# Reshaping a nanobody against dephospho-CoA kinase

The target was dephospho-CoA kinase from Aquificaceae, possibly a single domain of the enzyme that completes coenzyme A synthesis. Its binding site lay on two helical stretches, which offered hydrophobic side chains among polar and charged ones.

Target sequence: MQYDWKKYEDKLKALREFLEKADALSPEVEAKLYLPGEEGAEKDAKVPYILLCYYTKENVCHKRKIELFEYYLQEDLKDLISKITSMAEEFAMEIEHSEYGGG

Starting nanobody: QVQLVESGGGLVQPGGSLRLSCAASGFTLDNYLMGWFRQDPGKEREFVAALIVIIDLPAYADSVKGRFTISRDNAKNTLYLQMNNPKPEDTAVYYCARSRHYLDLSAPEEYDYWGQGTQVTVSS

This is the structural model for those sequences.
């Protein structure tokens, strides 16, 4: 659902700064924030999103997109960061479980 | 070696102020979640405040909001807790802690290194 994401520009800038630091979420999961219309963003992106990248031993990046619907950006930044961290851990566990044959 | 050393504790009167320091060595604060906790004898550690250092984003327990301020000095690699208008219920041993994770800022089990603590006593 599309919204005026530019009203959250300060929060998005802080989130980007946090995510760009090495090991922000974990050593195995990289995260990058994309804004609609930005270079490298999906051509038809309508909302900001975070692309998670989990690296395996073969340098293969397993990807997951988290679209930042408006209710995410209405939360306190610390709570949003905690939720993104939890999603990244769940993502990593899913990939690890799949690689070990669902264990 | 990672070390956290608290200082600045002591006796303070209600309505006064006190500033706690946590000197860190063996790592730089920038890449970590840093926290202050406190503990009464026989009780579990209680969350007081945390700082996501890289973006200077603080979080506070409801009981201390508006009275306590967490901050840092990167040049001294030191975390601070400014305690304004302390109350008798703020009496406790205060601990500085470090975490690499941002999953739950208020959970003591998320923190991997702890200082030895500094006693704060607020007179009644």

Residues are numbered sequentially along each chain, without an antibody numbering scheme. All structures and binding outcomes here were computed, and none was measured.

At the start, the nanobody's CDR2 loop laid Ile52, Ile54, Ile55, Leu57 and Ala59 across target Glu17, Phe18, Lys21, Leu77, Lys78 and Ile81. From CDR3, Tyr102 shared target Phe18 and Ile81, while His101, Leu103 and Leu105 reached target Glu89, Ser82 and Ser86, and Lys78, respectively. Each candidate was built on and compared with the incumbent, the best design up to that point. Replacements were always in the nanobody.

## Candidate 1

Valine in place of Ile55 was predicted to be damaging. The isoleucine had rested against target Glu17 and Phe18, whereas the variant could not be placed reliably on the target. Valine is one carbon shorter, so it may have filled that space less well.

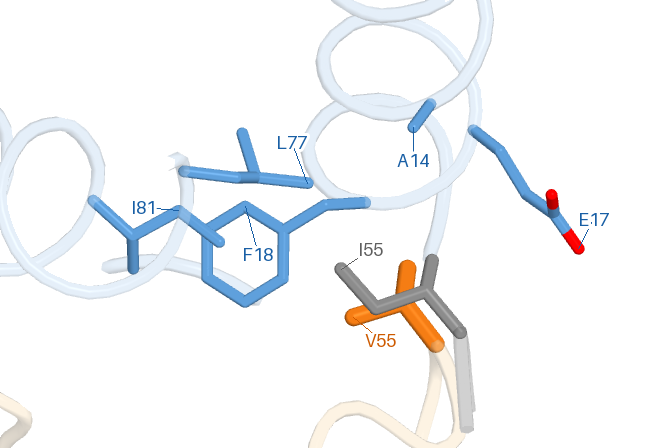
Valine in place of Ile55 near target Glu17 and Phe18, with the old side chain gray, the new one orange and target residues blue. Only one of the repeated predictions is pictured each time, with dashes for its possible hydrogen bonds; a bond that most other predictions lack is treated as absent in the text.

## Candidate 2

With phenylalanine in place of Leu57 and arginine in place of Tyr102, the design ranked lower. Leu57 had covered target Leu77 and Lys78, and Tyr102 had covered Phe18 and Ile81. No dependable binding geometry emerged. A charge on that hydrophobic patch could have been costly, but so could the bulkier ring at 57.

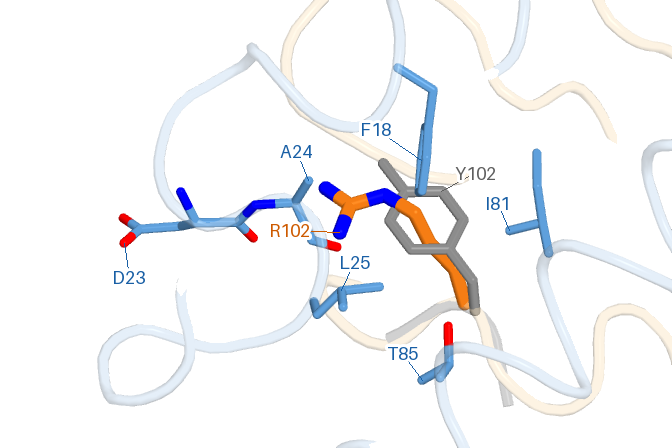
Arginine in place of Tyr102, overlaid on the earlier pose near target Phe18, Ile81 and Thr85.

## Candidate 3

Valine in place of both Ile52 and Ile55, methionine in place of Leu57 and lysine in place of Leu103 together underperformed in silico. The three CDR2 residues had formed much of the contact around target Phe18, Leu77 and Ile81, and Leu103 had met Ser82 and Ser86. Thinning that hydrophobic cover was a plausible cause, though the uncertain pose left it unconfirmed.

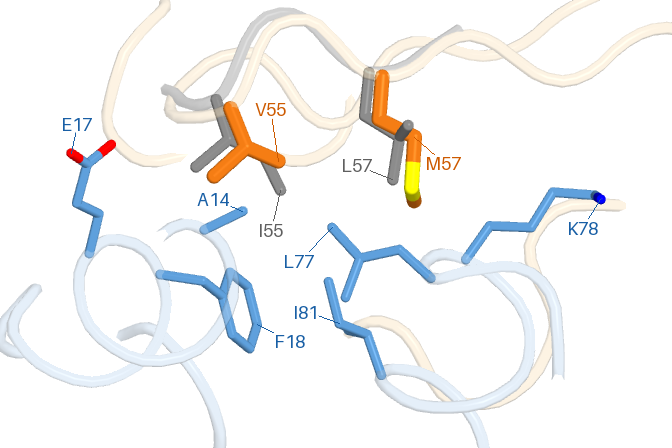
Valine in place of Ile55 and methionine in place of Leu57, near target Phe18, Leu77 and Lys78.

## Candidate 4

This candidate had tyrosine in place of Pro58, glutamate in place of Ala59, methionine in place of Tyr102 and tyrosine in place of Leu105. Its predicted affinity was lower. Pro58 had made no consistent contact, but Ala59 and Leu105 had both touched target Lys78, and the Tyr102 ring had met Phe18 and Ile81. The complex was too uncertain to show which replacement mattered.

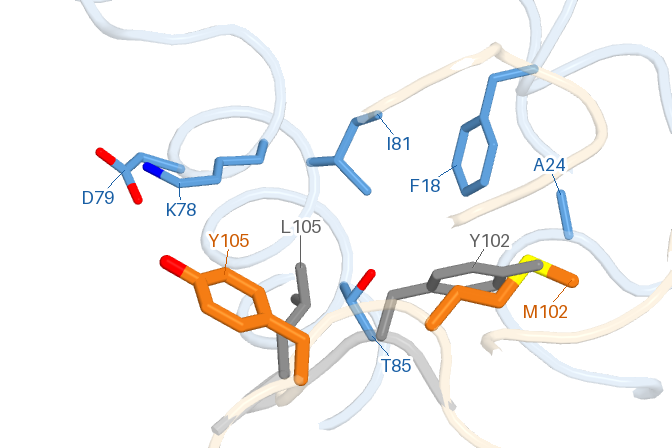
Methionine in place of Tyr102 and tyrosine in place of Leu105, overlaid on the earlier pose near target Phe18, Lys78 and Ile81.

## Candidate 5

Methionine in place of Ile55, with valine in place of Leu57, was computed to be unfavorable. The original pair had spanned target Glu17, Phe18, Leu77 and Lys78, and the variant found no convincing fit. Both new residues were hydrophobic, which suggested that shape mattered too. The starting design remained the incumbent.

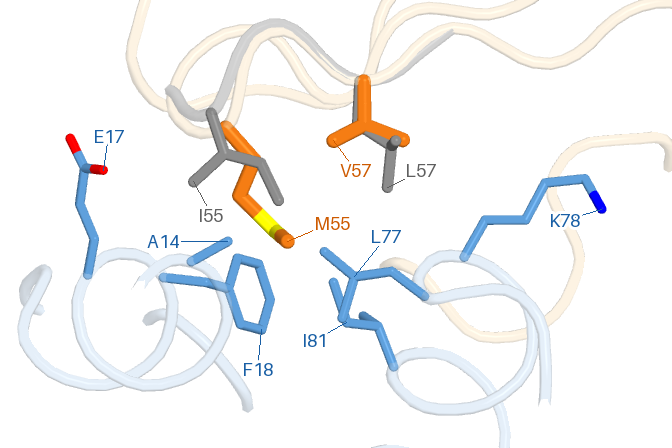
Methionine in place of Ile55 and valine in place of Leu57, overlaid on the earlier pose near target Phe18 and Leu77.

## Candidate 6

Serine in place of Leu103 ranked far higher. The leucine had lain against target Ser86 and hydrogen-bonded through its backbone to Ser82. Serine sat against target Thr85 instead, while neighboring Tyr102 took over the backbone bond to Ser82 and also reached Thr85. A small polar residue probably let CDR3 settle better against this hydroxyl-rich stretch of helix. This design became the incumbent.

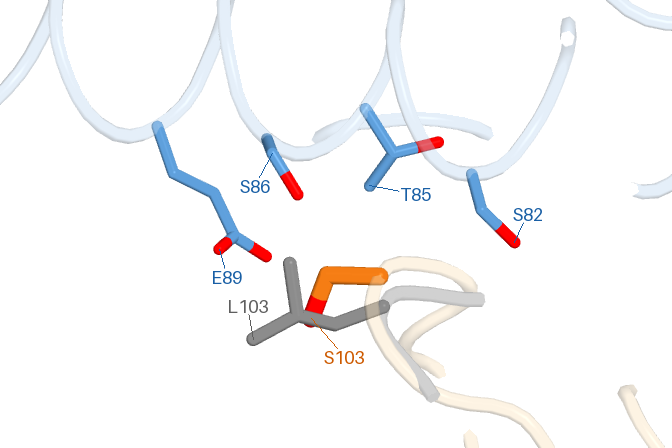
Serine in place of Leu103 beside target Ser82, Thr85, Ser86 and Glu89.

## Candidate 7

Alanine in place of Ile54 and serine in place of Arg100 were together predicted to be severely damaging. In the incumbent, Ile54 met target Phe18 and Lys21, and Arg100 formed a salt bridge with Asp23. Ala54 only grazed target Glu17, Lys21 and Ala22, Ser100 only brushed Ala24, and the nanobody shifted position. Either the lost packing or the lost charge pair could have been responsible.

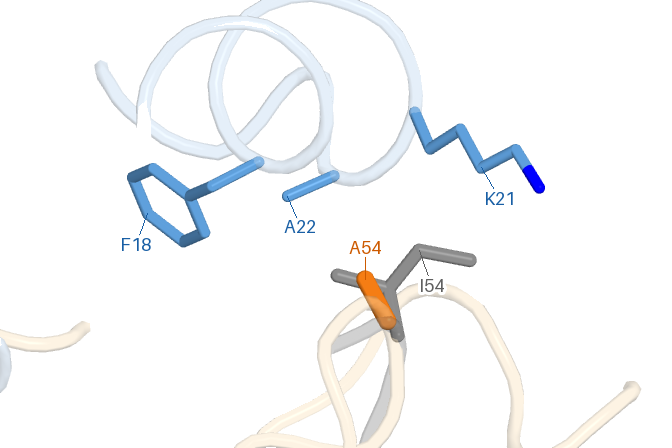
Alanine in place of Ile54 near target Phe18, Lys21 and Ala22.

## Candidate 8

Aspartate in place of Asn31, in CDR1, was predicted to be tolerated, ranking about level with the incumbent. A glancing contact with target Lys21 became a backbone hydrogen bond. That bond at the rim apparently added little, and the replacement was not kept.

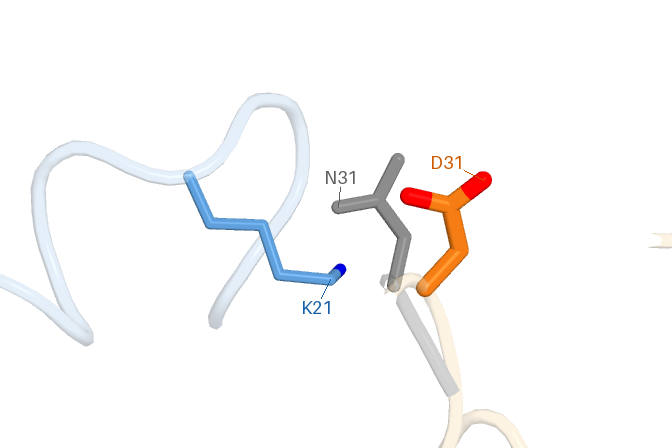
Aspartate in place of Asn31 beside target Lys21.

## Candidate 9

Leucine in place of Ile54, valine in place of Ile55, phenylalanine in place of Tyr102 and leucine in place of Ser103 gave a much lower predicted affinity. All four positions had touched the target, from Phe18 and Lys21 across to Thr85, and the variant lacked a trustworthy pose. It undid the helpful serine and repeated the unfavorable valine, so the other two replacements could not be judged.

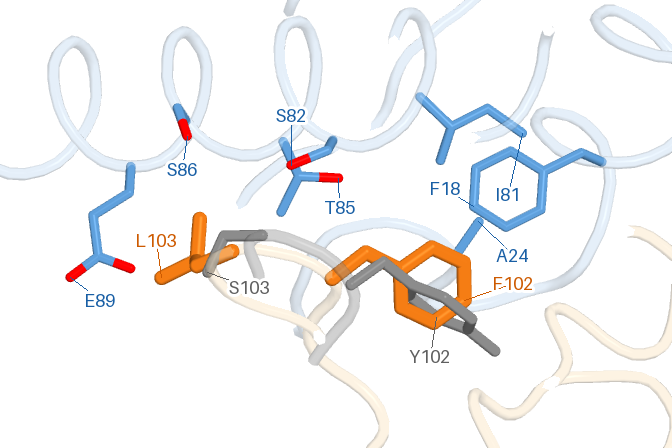
Phenylalanine in place of Tyr102 and leucine in place of Ser103, near target Phe18, Ile81, Ser82 and Thr85.

## Candidate 10

Valine in place of Ile54, paired with serine in place of His101, outperformed the incumbent in silico. Val54 kept the contact with target Lys21 but gave up Phe18. His101 had by now been only skimming target Glu89, whereas Ser101 hydrogen-bonded to it. A short hydroxyl donor suits a carboxylate and may explain the gain, although the two replacements were not separated. Both were carried forward.

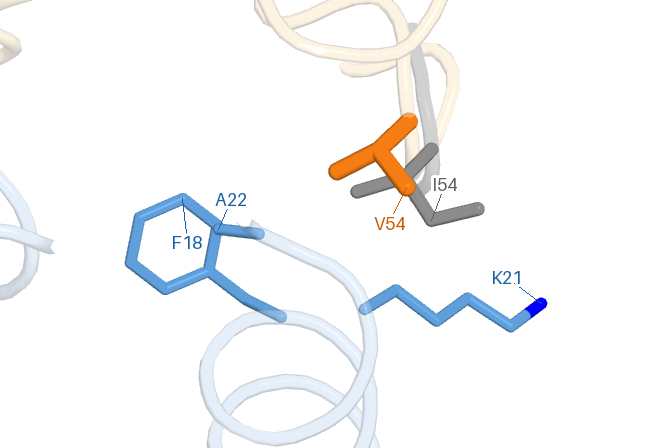
Valine in place of Ile54 near target Phe18, Lys21 and Ala22.

## Candidate 11

Leucine in place of Ser103 ranked lower. The serine had been lying against target Thr85 and Ser86. Leucine kept Ser86, lost Thr85 and reclaimed the backbone bond to Ser82 from Tyr102, which picked up a contact with target Ala24. This near reversal of candidate 6 supported the idea that a small residue at 103 seated the loop better.

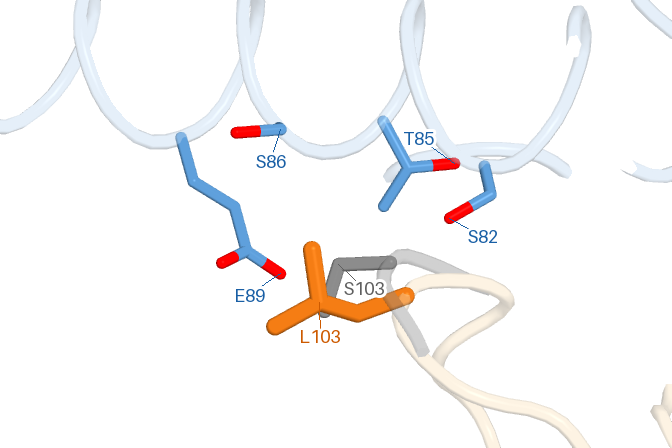
Leucine in place of Ser103 beside target Ser82, Thr85 and Ser86.

## Candidate 12

Valine in place of Ile55, now on the newer incumbent, was computed to be unfavorable. Valine still touched target Glu17 and Phe18, and the nanobody's Ile52 and Leu105 even gained contact with target Lys78. The contacts did not explain the decline, but this was the second design in which losing that one carbon was costly.

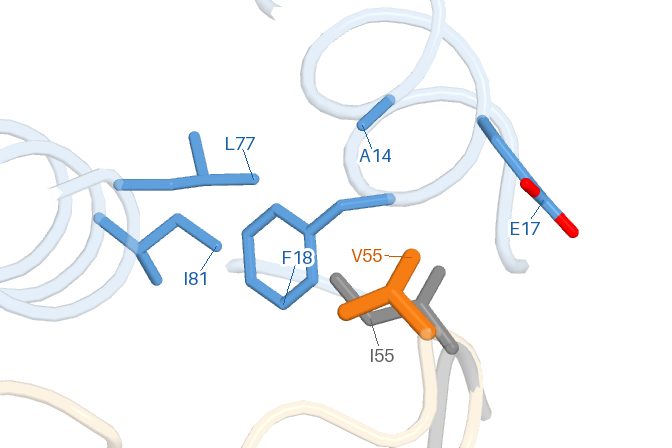
Valine in place of Ile55 near target Glu17, Phe18 and Ile81.

## Candidate 13

With tyrosine in place of Leu57 and threonine in place of Tyr102, the design underperformed badly in silico. Leu57 had met target Leu77 and Lys78, while Tyr102 had spanned Phe18, Ile81 and Thr85 and bonded to Ser82. No credible complex was obtained. Threonine was probably too short to stand in for the ring, and the larger residue at 57 may have added crowding.

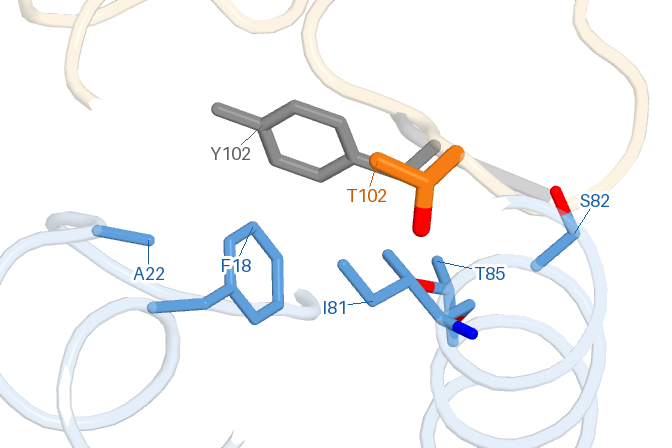
Threonine in place of Tyr102, overlaid on the earlier pose near target Phe18, Ile81 and Thr85.

## Candidate 14

Predicted affinity was lower with phenylalanine in place of Tyr102. The ring still met target Phe18, Ile81 and Thr85, and the backbone bond to Ser82 survived. The tyrosine hydroxyl thus seemed to contribute something, though the contacts did not reveal what.

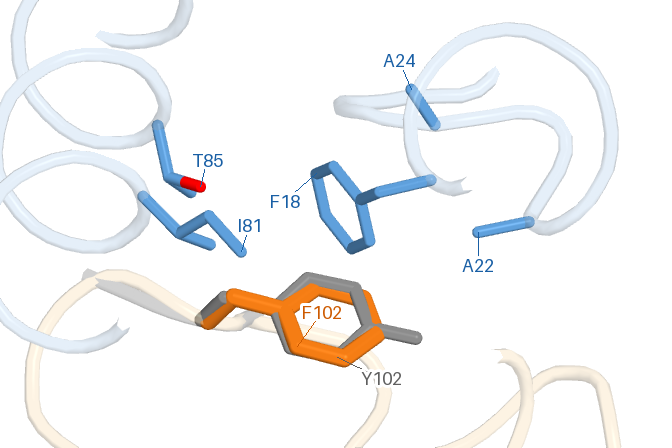
Phenylalanine in place of Tyr102 near target Phe18, Ile81 and Thr85.

## Candidate 15

Glycine in place of Ser101 was predicted to be highly damaging. It removed the hydroxyl from the residue that had hydrogen-bonded to target Glu89, and the nanobody no longer docked convincingly. Glycine also frees the backbone, so a floppier CDR3 may have compounded the loss.

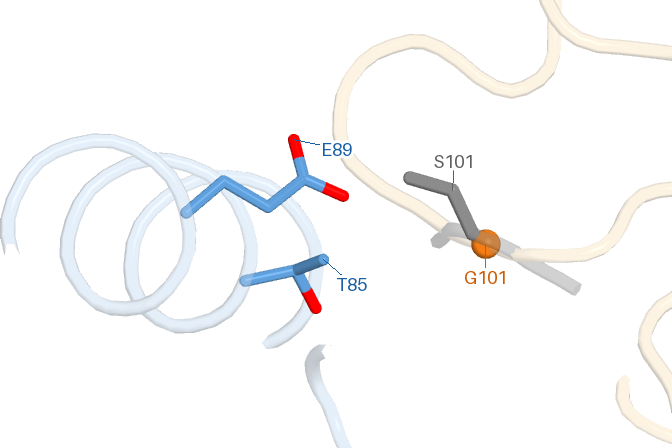
Glycine in place of Ser101, overlaid on the earlier pose near target Thr85 and Glu89.

## Candidate 16

Aspartate in place of both Asn31 and Ala59, methionine in place of Leu105 and glycine in place of Glu109 were together computed to be favorable. Met105 lay against target Lys78, where leucine had only brushed Lys78 and Ser82. Asp59 kept alanine's contact with that lysine and brought a complementary charge, though no salt bridge appeared. Neither Asp31 nor Gly109 held a consistent contact, and the nanobody's Ser103 gained a hydrogen bond to target Glu89.

A better fit around Lys78 and the extra bond were plausible reasons, but no single replacement could be credited. All four passed into the new incumbent.

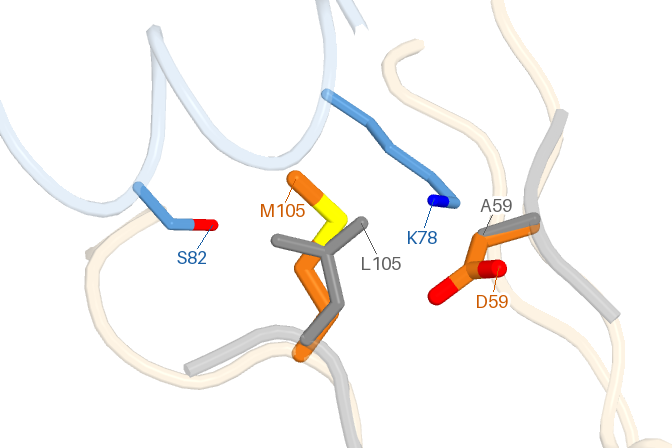
Methionine in place of Leu105 and aspartate in place of Ala59, near target Lys78 and Ser82.

## Candidate 17

Histidine in place of Ser101, phenylalanine in place of Tyr102, leucine in place of Ser103 and glycine in place of Met105 ranked far lower. Both hydrogen bonds to target Glu89 vanished. Phe102 kept target Phe18 and Ile81 but lost Thr85, the backbone bond to Ser82 moved to Leu103, and Gly105 no longer reached Lys78. The losses along CDR3 probably added up, since the replacements at 102 and 103 had each been unfavorable alone.

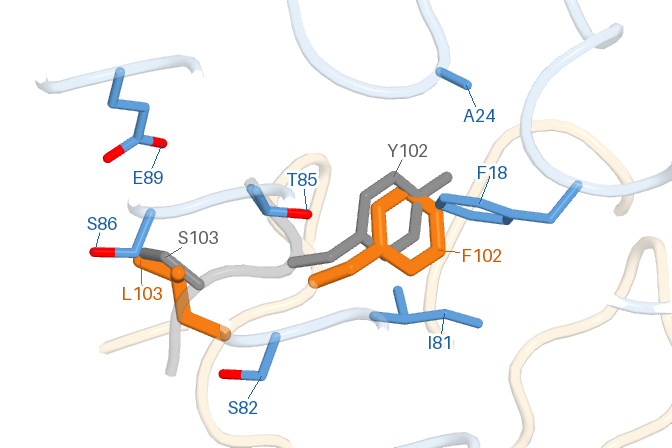
Phenylalanine in place of Tyr102 and leucine in place of Ser103, near target Ile81, Ser82, Thr85 and Glu89.

## Candidate 18

Tyrosine in place of Ile55 and arginine in place of Ser101 lowered predicted affinity sharply. The old residues had contacted target Glu17 and Phe18 and bonded to Glu89, respectively, and the variant's placement was unreliable. Arginine can pair with glutamate, but either large side chain may have been too bulky for its position.

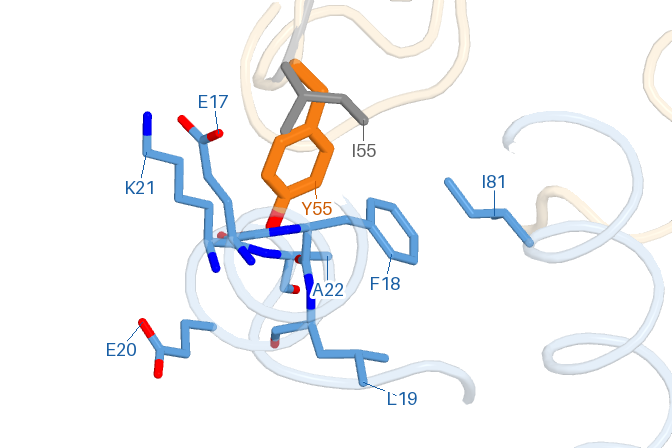
Tyrosine in place of Ile55, overlaid on the earlier pose near target Glu17, Phe18 and Lys21.

## What the predictions favored

Candidate 16 was the best design overall, ranking far higher than the start and with a confidently predicted interface. It carried Asp31, Val54, Asp59, Ser101, Ser103, Met105 and Gly109.

Final nanobody: QVQLVESGGGLVQPGGSLRLSCAASGFTLDDYLMGWFRQDPGKEREFVAALIVVIDLPDYADSVKGRFTISRDNAKNTLYLQMNNPKPEDTAVYYCARSRSYSDMSAPGEYDYWGQGTQVTVSS

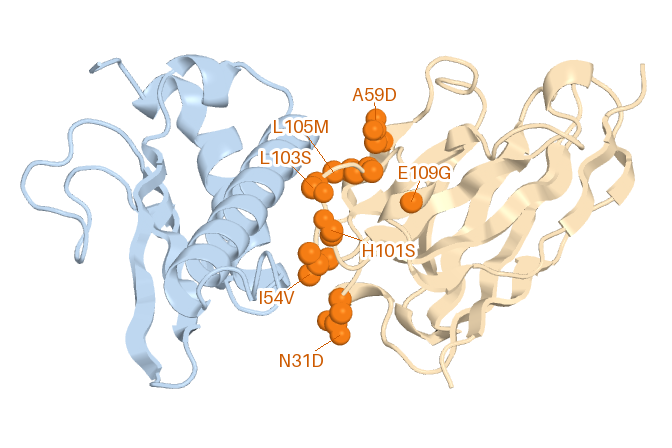
The final complex, with the target pale blue, the nanobody pale orange and the side chains that differ from the start as orange spheres.

The predictions favored hydrophobic cover over target Phe18, Leu77 and Ile81, supplied by the nanobody's Ile52, Ile55, Leu57 and Tyr102. Isoleucine beat valine at 55, and tyrosine beat phenylalanine at 102, in direct comparisons. Evidence for Ile52 and Leu57 came only from their contacts and from combined replacements.

Against target Thr85, Ser86 and Glu89, they favored small hydroxyl-bearing residues. Serines at nanobody positions 101 and 103 both bonded to Glu89, with the Tyr102 backbone holding target Ser82. At the edges, Val54 served against target Lys21, and Asp59 and Met105 against Lys78, although these were adopted only in groups.

The changes to avoid, by these predictions, were shortening Ile55, replacing Tyr102, putting leucine at 103 and stripping position 101 to glycine. Combinations that put arginine at 101, or that cut back Ile54 and Arg100 together, also fared poorly.